# Designing an antibody Fv against a plasmid stabilization system protein

A tyrosine on a short loop between two helices is the landmark of this site on a plasmid stabilization system protein from Oscillospiraceae. The helices on either side mix hydrophobic and charged side chains.

Target: MDYRIRYLPVSRQNLDDILKYFSGFYPGTLLRFVMDQRQCIDNLRTQPLMYSVYADFPVYRHIPVGDYIVFYVVNESNRTVEIHRILNGKQNVQSILDKDIV

Starting Fv: VH: EVQLVESGGGLVQPGGSLRLSCAASGFTYSVYNNHWVRQAPGKGLEWVAYINEIGGAKYYADSVKGRFTISADTSKNTAYLQMNSLRAEDTAVYYCARLDIQFDFDEDFPTFKTYWGQGTLVTVSS VL: DIQMTQSPSSLSASVGDRVTITCRASQSDDDLYAWYQQKPGKAPKLLIYSISSDQSGVPSRFSGSRSGTDFTLTISSLQPEDFATYYCQQLVSFPWTFGQGTKVEIK

Here is the predicted structure of the unmutated complex.
Amino acid sequence: MDYRIRYLPVSRQNLDDILKYFSGFYPGTLLRFVMDQRQCIDNLRTQPLMYSVYADFPVYRHIPVGDYIVFYVVNESNRTVEIHRILNGKQNVQSILDKDIV
Amino acid sequence: EVQLVESGGGLVQPGGSLRLSCAASGFTYSVYNNHWVRQAPGKGLEWVAYINEIGGAKYYADSVKGRFTISADTSKNTAYLQMNSLRAEDTAVYYCARLDIQFDFDEDFPTFKTYWGQGTLVTVSS
Amino acid sequence: DIQMTQSPSSLSASVGDRVTITCRASQSDDDLYAWYQQKPGKAPKLLIYSISSDQSGVPSRFSGSRSGTDFTLTISSLQPEDFATYYCQQLVSFPWTFGQGTKVEIK
């Protein structure tokens, strides 16, 4: 039985902003990001634990996709992979994730 | 709803010029990547030119380089193809097209989409 | 430049037949390719991008696959509305070259 994928509202905004950003460049770059992101997320439907825990914030698991990092949590109670953030690895990731953990 | 409408085609003599327009409406993203693809009567598709309106990058097929200029006016949501020094082999239906990625949050995946106009005929003959 | 050599140039088949169309890329082991369907007098329509075929709004009978530099479009059970010309296109590098097209005719 496959896990469901659920983008939290802030991660939906993160992804939308990334797509708008790439839309301003060579379209091969956008296509590559979409395909890579899709492949990684499809893997989570059957293998939600395949990507490593993010050591600084171990509630999250993380997936590098190009210059971006997808942060997710596996919720076993409803068999859902929750996509919490999609951040550029050059951003202040720790500061952003600190705000999410209160 | 996204729509692309080409205009400016017609009959022109060899060595002449035409400017094609591609008017876009209904986009949810403020990004204008535009390209032109042409199809000679009874022939296959040939990519002609590309513009990224945000970064300003332009690319051309070798068969048109130096003769055609792609441009855009973001305030009018319109791209242009200026065609100079036209030759008989430039006779074709010219399609404008856009490559866009749309995210449908109900489907949980972004979707690659292409948008095409209906085409405008350019005939180059004496 | 990447050249796309498409085969066959035309084929005839019956409704229900399995149809395959192949494009060979002259170089590149990249999977950024597209397949298009074009009906007479109409603009092309995207069927498949990449070798993966999970496209919204495209019938499941259309699928793509790859073996090395050979890319294949398969129509598993040909329908009357599939009478059209099919093109491959590489999206790896400019110029974005198309294959020559394959005309599919229904017997």
């Amino acid at each position: 039985m496959d896990y469901r994928i659920r983008y939290l509202p802030v991660s939906r905004q993160n992804l939308d902003d990334i797509l708008k950003y790439f839309s301003g460049f060579y379209p091969g770059t956008l296509l590559r990001f979409v395909m890579d992101q899709r492949q990684c997320i499809d893997n989570l439907r059957t293998q939600p634990l395949m990507y490593s825990v993010y050591a600084d914030f171990p509630v999250y698991r993380h997936i590098p996709v190009g210059d971006y990092i997808v942060f997710y949590v596996v919720n076993e109670s409803n068999r859902t992979v929750e996509i919490h953030r999609i951040l550029n690895g050059k951003q202040n990731v720790q500061s952003i994730l600190d705000k999410d953990i209160v | 709803e996204v729509q692309l409408v080409e205009s400016g085609g017609g009959l022109v003599q060899p060595g002449g010029s035409l400017r094609l327009s591609c008017a876009a409406s209904g986009f949810t993203y403020s990004v204008y990547n535009n390209h032109w693809v042409r199809q000679a009567p009874g022939k296959g598709l040939e990519w002609v030119a590309y513009i990224n309106e945000i970064g300003g990058a332009k690319y051309y097929a070798d068969s048109v380089k130096g003769r055609f200029t792609i441009s855009a006016d973001t305030s009018k949501n319109t791209a242009y193809l200026q065609m100079n020094s036209l030759r008989a082999e430039d006779t074709a239906v010219y399609y404008c097209a856009r490559l866009d990625i749309q995210f449908d949050f109900d489907e949980d995946f972004p979707t690659f989409k292409t948008y095409w106009g209906q085409g405008t005929l350019v005939t180059v003959s004496s | 430049d990447i050249q796309m050599t498409q085969s066959p140039s035309s084929l005839s088949a019956s409704v229900g037949d399995r149809v395959t169309i192949t494009c060979r890329a002259s170089q590149s082991d990249d999977d950024l390719y597209a397949w298009y369907q074009q009906k007479p007098g109409k603009a092309p329509k995207l069927l498949i991008y990449s070798i993966s075929s999970d496209q919204s709004g495209v019938p499941s009978r259309f699928s793509g696959s790859r073996s090395g530099t050979d890319f294949t479009l398969t129509i598993s059970s040909l329908q009357p509305e599939d009478f059209a010309t099919y093109y491959c296109q590489q999206l790896v590098s400019f110029p974005w070259t198309f294959g020559q097209g394959t005309k599919v005719e229904i017997k």

That tyrosine is Tyr26. Target residues carry no prefix, while H: and L: mark the binder's heavy and light chains, numbered sequentially rather than by an antibody scheme. All structures and binding effects here, however plausible, are computed and not measured. Each mutant is made from the working design, the best so far, which at first has no reliably predicted pose on the target.

## 1. H:Y50H

H:Tyr50, in CDR-H2, has no contacts that can be assigned. With histidine installed, the Fv is predicted to be an equivalent binder. The pose stays uncertain with the smaller, more polar ring, and tyrosine is retained.

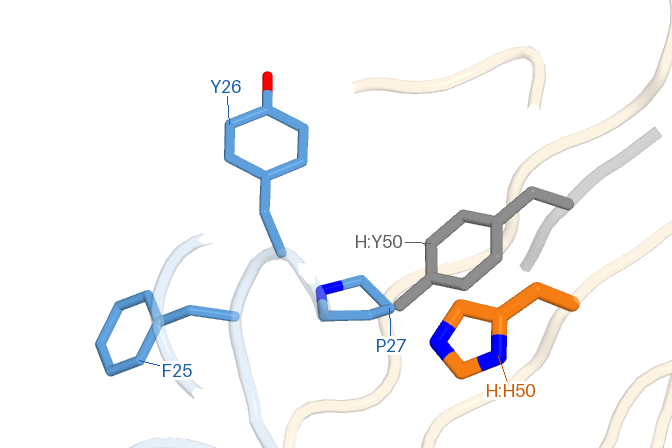
H:Y50H, with the old side chain in gray, the new one in orange and target Phe25, Tyr26 and Pro27 in blue. These views use one predicted model apiece and draw its polar contacts as dashes; the description keeps to bonds found in a majority of the models.

## 2. H:F105Y + L:D54L

Neither H:Phe105 in CDR-H3 nor L:Asp54 in CDR-L2 has a known partner. Swapped into the working design, the pair leaves predicted binding about the same. Adding a hydroxyl and removing a charge does not settle the pose, and neither mutation is kept.

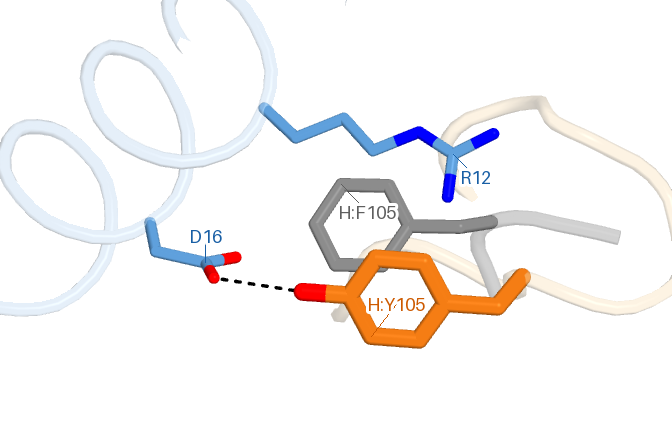
H:F105Y with target Arg12 and Asp16.

## 3. H:F105Y

H:Phe105, its contacts undefined, now changes alone. The predicted effect is neutral, and the pose remains unresolved. This suggests that L:D54L is also close to neutral in mutant 2. Phenylalanine stays.

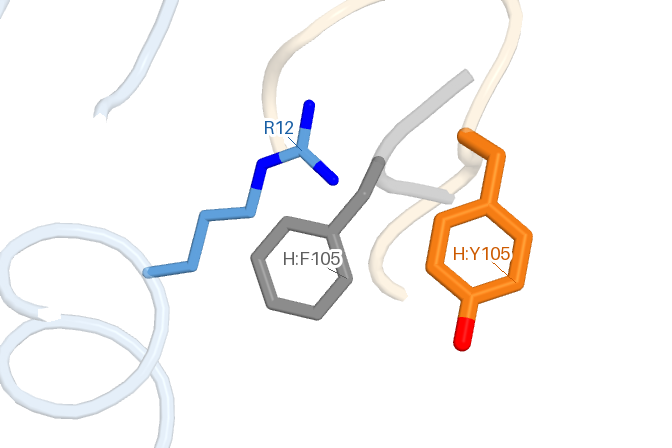
H:F105Y with target Arg12.

## 4. H:G55L + H:F105R + H:F109W

H:Gly55 lies in CDR-H2 and both phenylalanines in CDR-H3, all without dependable contacts. With these mutations installed, the Fv is expected to be an inferior binder, and they are dropped. Losing a flexible glycine or charging a hydrophobic position could be costly, but there is no trustworthy pose to explain the result.

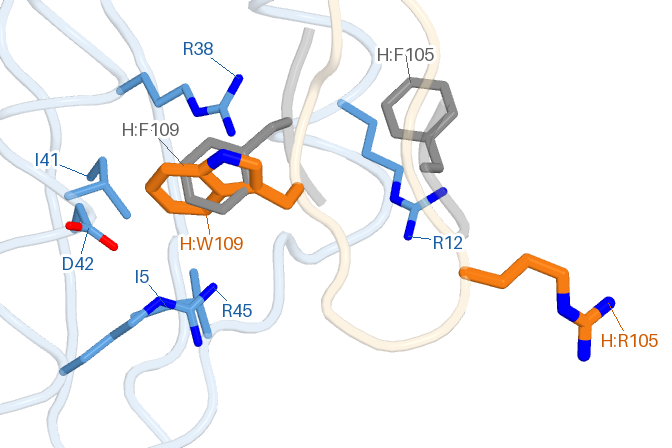
H:F109W + H:F105R with target Ile5, Arg12, Arg38, Ile41, Asp42 and Arg45.

## 5. H:D100G + L:L32I

H:Asp100 in CDR-H3 and L:Leu32 in CDR-L1 have no established partners. Removing the acidic side chain and moving the aliphatic branch point hardly alters modelled binding. The Fv still lacks a definite placement, and the working design stands.

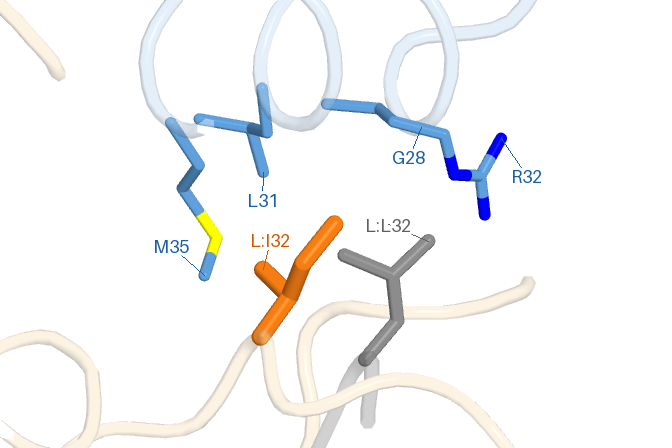
L:L32I with target Gly28, Leu31, Arg32 and Met35.

## 6. L:D31G + L:Y49Q

The contacts of L:Asp31 in CDR-L1 and L:Tyr49 in the framework are undetermined. The computed effect of replacing both is neutral. No reliable pose emerges, and neither mutation goes forward.

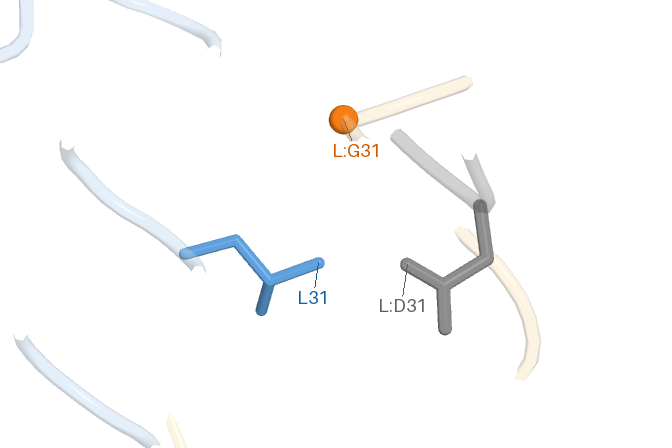
L:D31G with target Leu31, the old binder overlaid on the new pose.

## 7. H:D108Y + L:L32Y

H:Asp108 in CDR-H3 and L:Leu32 cannot be placed against particular target residues. With tyrosine at both, the Fv is predicted to bind more weakly, so the pair is discarded. Added bulk is a possible cause, though the pose is too uncertain to tell.

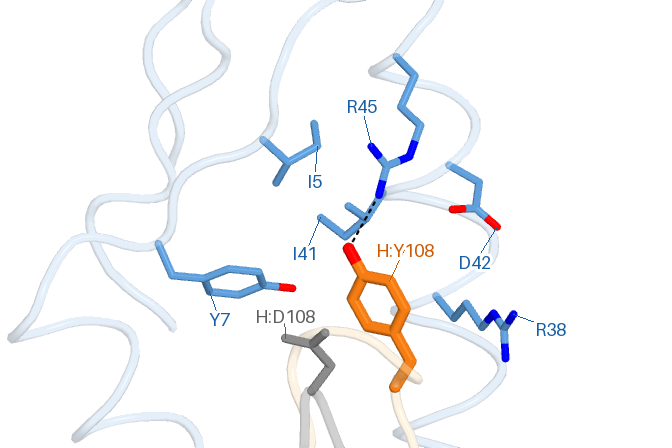
H:D108Y with target Ile5, Tyr7, Arg38, Ile41, Asp42 and Arg45, the old binder overlaid on the new pose.

## 8. H:F103W

H:Phe103, in CDR-H3, has no assignable contacts. Swapped into the working design, tryptophan boosts predicted binding and is carried forward. A defined pose appears, with H:Trp103 resting against Tyr7 and Arg12. The larger indole probably helps anchor the loop, since its broad face suits both an aromatic neighbor and an arginine.

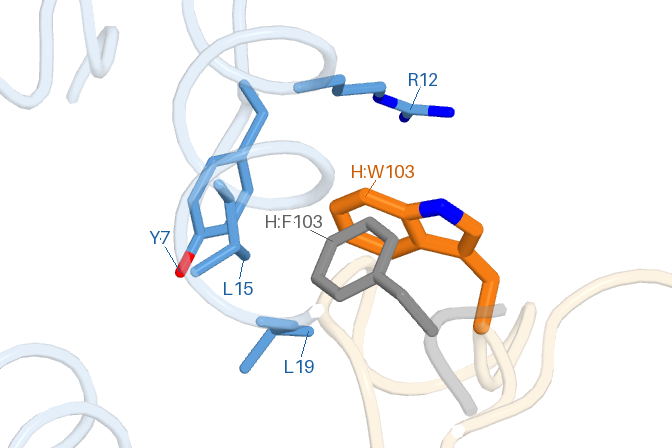
H:F103W with target Tyr7, Arg12, Leu15 and Leu19.

## 9. H:Y32R

H:Tyr32, in CDR-H1, makes no consistent contact with the target. The predicted effect of arginine is neutral, and it is not kept. It finds no steady partner either. Elsewhere, the H:Glu107 salt bridge to Arg38 disappears, as does the packing of H:Phe109 on Tyr7 and H:Pro110 on Leu19, suggesting that these contacts are dispensable here.

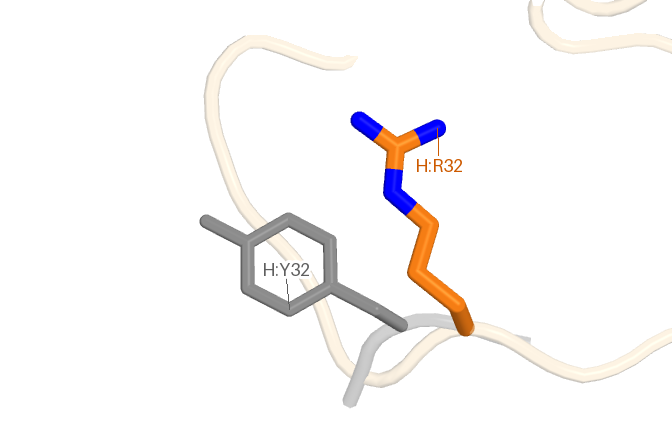
H:Y32R, with no target residue near enough to draw.

## 10. L:Y49P

Framework residue L:Tyr49 only grazes Met35 and Arg38. With proline installed, the Fv is modelled as an equivalent binder, and tyrosine stays. Proline has no lasting target contact. H:Asp108 gains a hydrogen bond to the Tyr7 backbone and H:Phe109 meets Asp42, perhaps offsetting the loss of the H:Glu107 bridge to Arg38 and the H:Pro110 contact with Leu19.

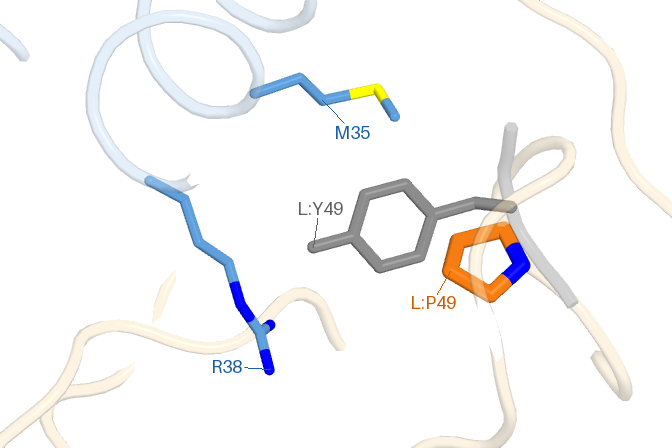
L:Y49P with target Met35 and Arg38.

## 11. H:Y32R + H:L99Y

Neither H:Tyr32 nor H:Leu99, in CDR-H3, steadily touches the target. Together the mutations improve predicted binding, and both join the working design.

The new side chains also lack steady contacts, but the light chain engages: L:Asp31 meets Met35, L:Trp96 packs against Leu31, and L:Tyr49 hydrogen-bonds to the Leu31 backbone. Since H:Y32R alone is neutral, H:L99Y probably matters, by itself or with the arginine, perhaps by adjusting how the loops sit.

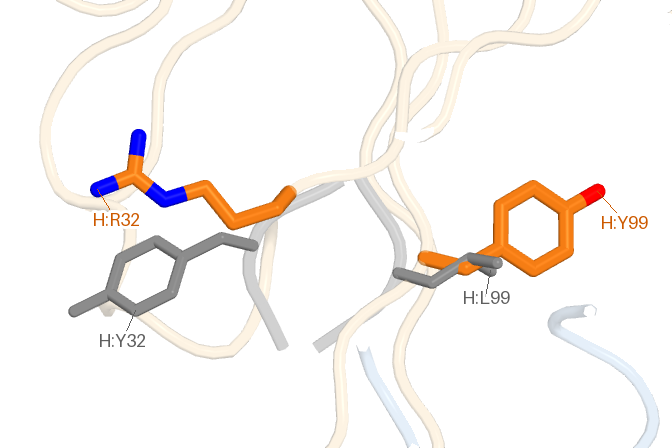
H:L99Y + H:Y32R, with no target residue near enough to draw.

## 12. H:W103R + H:P110V

In CDR-H3, H:Trp103 lies against Tyr7 and Arg12, and H:Pro110 against Leu15 and Leu19. The computed effect is unfavorable for binding, and both mutations are dropped.

H:Arg103 forms a salt bridge with Asp16 and touches Leu19, while H:Val110 meets Val34 and hydrogen-bonds through its backbone to Arg38. H:Phe105 gains Arg12, and H:Phe109 loses Tyr7. The new salt bridge may not repay the lost indole packing, although neither mutation is tested alone.

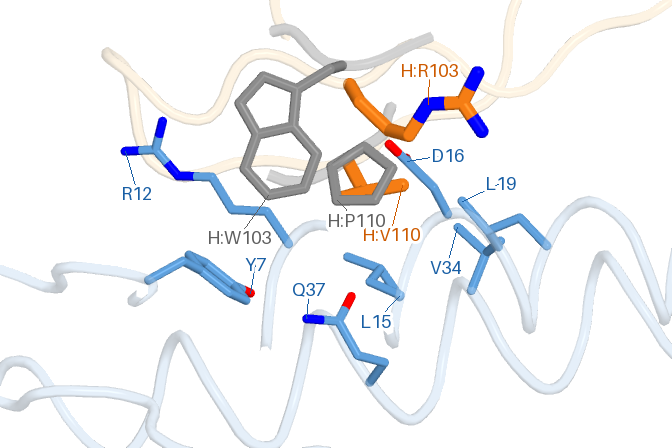
H:P110V + H:W103R with target Tyr7, Arg12, Leu15, Asp16, Leu19, Val34 and Gln37.

## 13. H:S30R + H:I101V + H:D108N

H:Ser30 in CDR-H1 brushes Ser23. In CDR-H3, H:Ile101 packs against Leu30 and Val34, and H:Asp108 forms a salt bridge with Arg12. With all three replaced, the Fv is predicted to be a superior binder and becomes the working design.

H:Arg30 just reaches Lys20, H:Val101 adds Leu19 to the existing contacts, and H:Asn108 trades the salt bridge for a hydrogen bond to the Ile5 backbone. L:Trp96 loses Leu31. CDR-H3 may fit the hydrophobic surface better, but no single mutation can be credited.

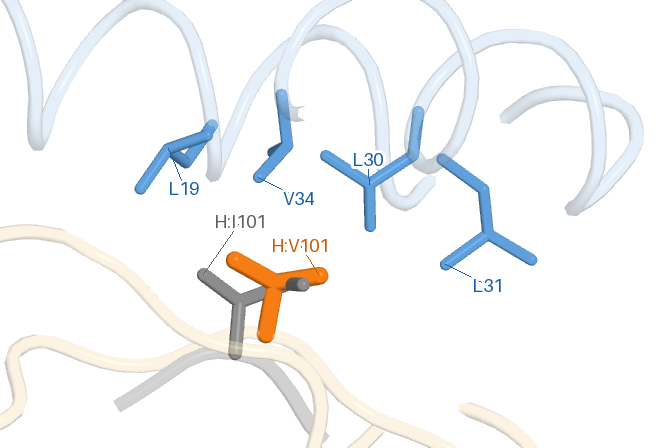
H:I101V with target Leu19, Leu30, Leu31 and Val34.

## 14. L:V92I + L:S93D

L:Val92 and L:Ser93, in CDR-L3, both hydrogen-bond to Tyr26 through their backbones. Swapped into the working design, the pair leaves expected binding much the same and is not adopted. Both bonds persist, and the L:Phe94 backbone adds another to Tyr26. Main-chain bonding probably explains the tolerance for these side chains.

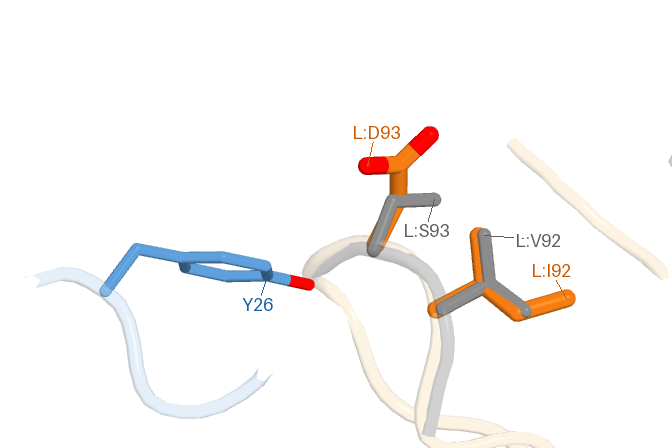
L:V92I + L:S93D with target Tyr26.

## 15. H:N52K + H:F112I

H:Asn52 in CDR-H2 hydrogen-bonds to the Ser23 backbone and sits against Gly24, while H:Phe112 in CDR-H3 covers Leu31. The predicted effect is unfavorable, so the working design stands.

H:Lys52 keeps Gly24 but loses the hydrogen bond, and H:Ile112 still touches Leu31. H:Ile54 leaves Gly24, H:Phe109 exchanges Gln37 for Asp42, and the L:Phe94 backbone bonds to Tyr26. Lysine may be too long for this close backbone contact, though the lost aromatic ring could also contribute.

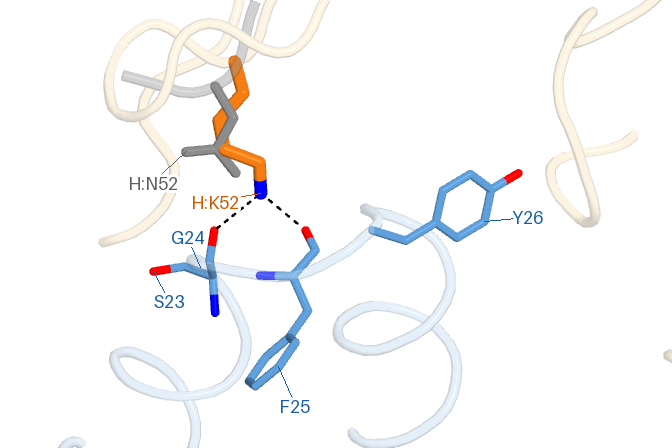
H:N52K with target Ser23, Gly24, Phe25 and Tyr26.

## 16. H:P110K + L:V92A

H:Pro110 rests on Leu15 and Leu19, and the L:Val92 backbone bonds to Tyr26. With these mutations installed, the Fv is predicted to be a far poorer binder, and both are rejected. The pose is no longer reliable. A flexible, charged lysine facing leucines is a plausible cause, but a cost from the alanine cannot be excluded.

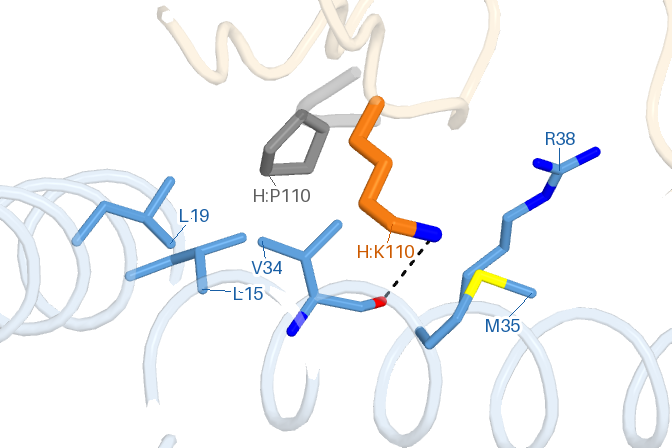
H:P110K with target Leu15, Leu19, Val34, Met35 and Arg38.

## 17. H:F109D

H:Phe109 in CDR-H3 packs against Gln37, Arg38 and Ile41. Swapped into the working design, aspartate makes little difference to modelled binding and is not retained.

It forms a salt bridge with Arg38, which may compensate for the ring. H:Trp103 moves from Tyr7 and Arg12 to Val34 and Gln37, H:Tyr50 bonds to the Phe25 backbone, and H:Val101 loses Leu19.

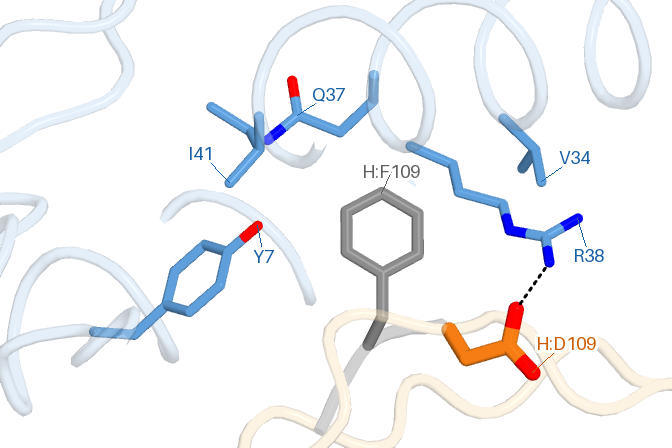
H:F109D with target Tyr7, Val34, Gln37, Arg38 and Ile41.

## 18. H:P110Y + L:F94L

H:Pro110 contacts Leu15 and Leu19, while L:Phe94 in CDR-L3 contacts Tyr26 and Pro27. The predicted effect is strongly favorable for binding, and both mutations are kept.

The pose shifts. H:Tyr110 lies across Val34, Met35 and Arg38, and L:Leu94 retains Tyr26 and Pro27. H:Tyr50 bonds to the Phe25 backbone, H:Tyr99 reaches Pro27, H:Trp103 leaves Tyr7 and Arg12 for Val34, and H:Val101 loses Leu19. Several of these changes also occur in the neutral mutant 17, so the added packing of H:Tyr110 and H:Tyr99 is a likelier explanation. The share of each mutation remains unknown.

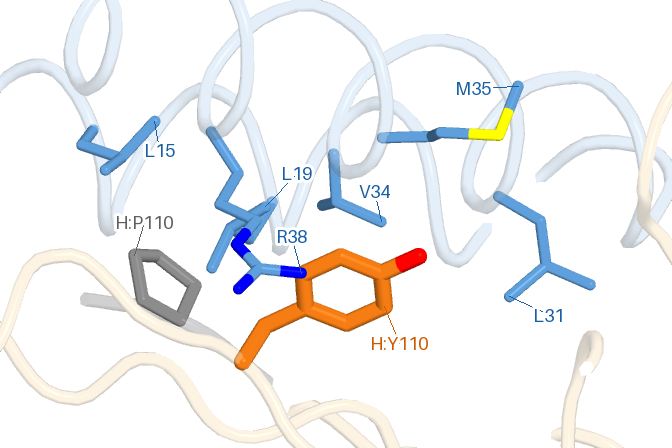
H:P110Y with target Leu15, Leu19, Leu31, Val34, Met35 and Arg38.

## The resulting design

Mutant 18 is the best overall, with a confidently modelled interface and far better predicted binding than the start. It carries H:S30R + H:Y32R + H:L99Y + H:I101V + H:F103W + H:D108N + H:P110Y + L:F94L.

Final Fv: VH: EVQLVESGGGLVQPGGSLRLSCAASGFTYRVRNNHWVRQAPGKGLEWVAYINEIGGAKYYADSVKGRFTISADTSKNTAYLQMNSLRAEDTAVYYCARYDVQWDFDENFYTFKTYWGQGTLVTVSS VL: DIQMTQSPSSLSASVGDRVTITCRASQSDDDLYAWYQQKPGKAPKLLIYSISSDQSGVPSRFSGSRSGTDFTLTISSLQPEDFATYYCQQLVSLPWTFGQGTKVEIK

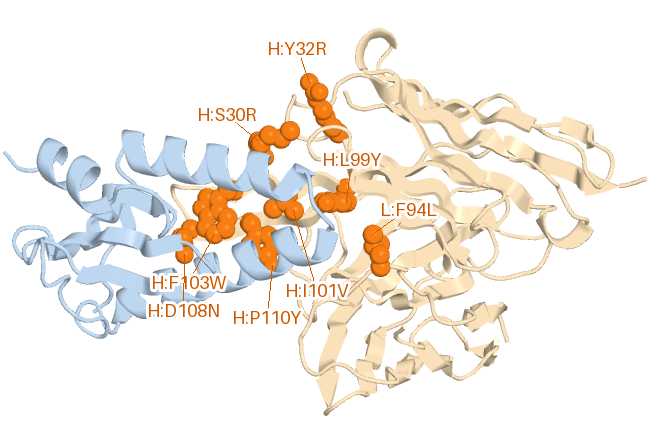
The whole final complex, with the target in pale blue, the binder in pale orange and side chains that differ from the start as orange spheres.

## What this target wants from a binder

The predictions favor an aromatic CDR-H3 spread over the helices. H:Trp103, the only mutation shown to help alone, ends up against Leu15, Val34, Gln37 and Arg38. H:Tyr110 covers Val34, Met35 and Arg38, and H:Phe105 covers Tyr7, Arg12, Leu15 and Asp16. Hydrophobic side chains complete the patch, with H:Val101 on Leu30 and Val34, and H:Phe112, L:Leu32 and L:Leu91 around Leu31.

Around Tyr26 and Pro27, the models favor rings and leucine, supplied by H:Tyr50, H:Tyr59, H:Tyr99, L:Leu94 and L:Trp96. Small residues suit the adjacent backbone, where H:Asn52 bonds to Ser23 and H:Gly55 to Gly24. Elsewhere, neutral H:Asn108 hydrogen-bonds to Tyr7 and Asp42, while acidic H:Asp106 and L:Asp30 pair with Arg12 and Arg32 respectively.

The predictions argue against lysine or arginine at H:52, H:103, H:105 and H:110. Each appears in a mutant with weaker computed binding, though always alongside another mutation. They favor a short polar side chain at H:52 and aromatic ones at the other three.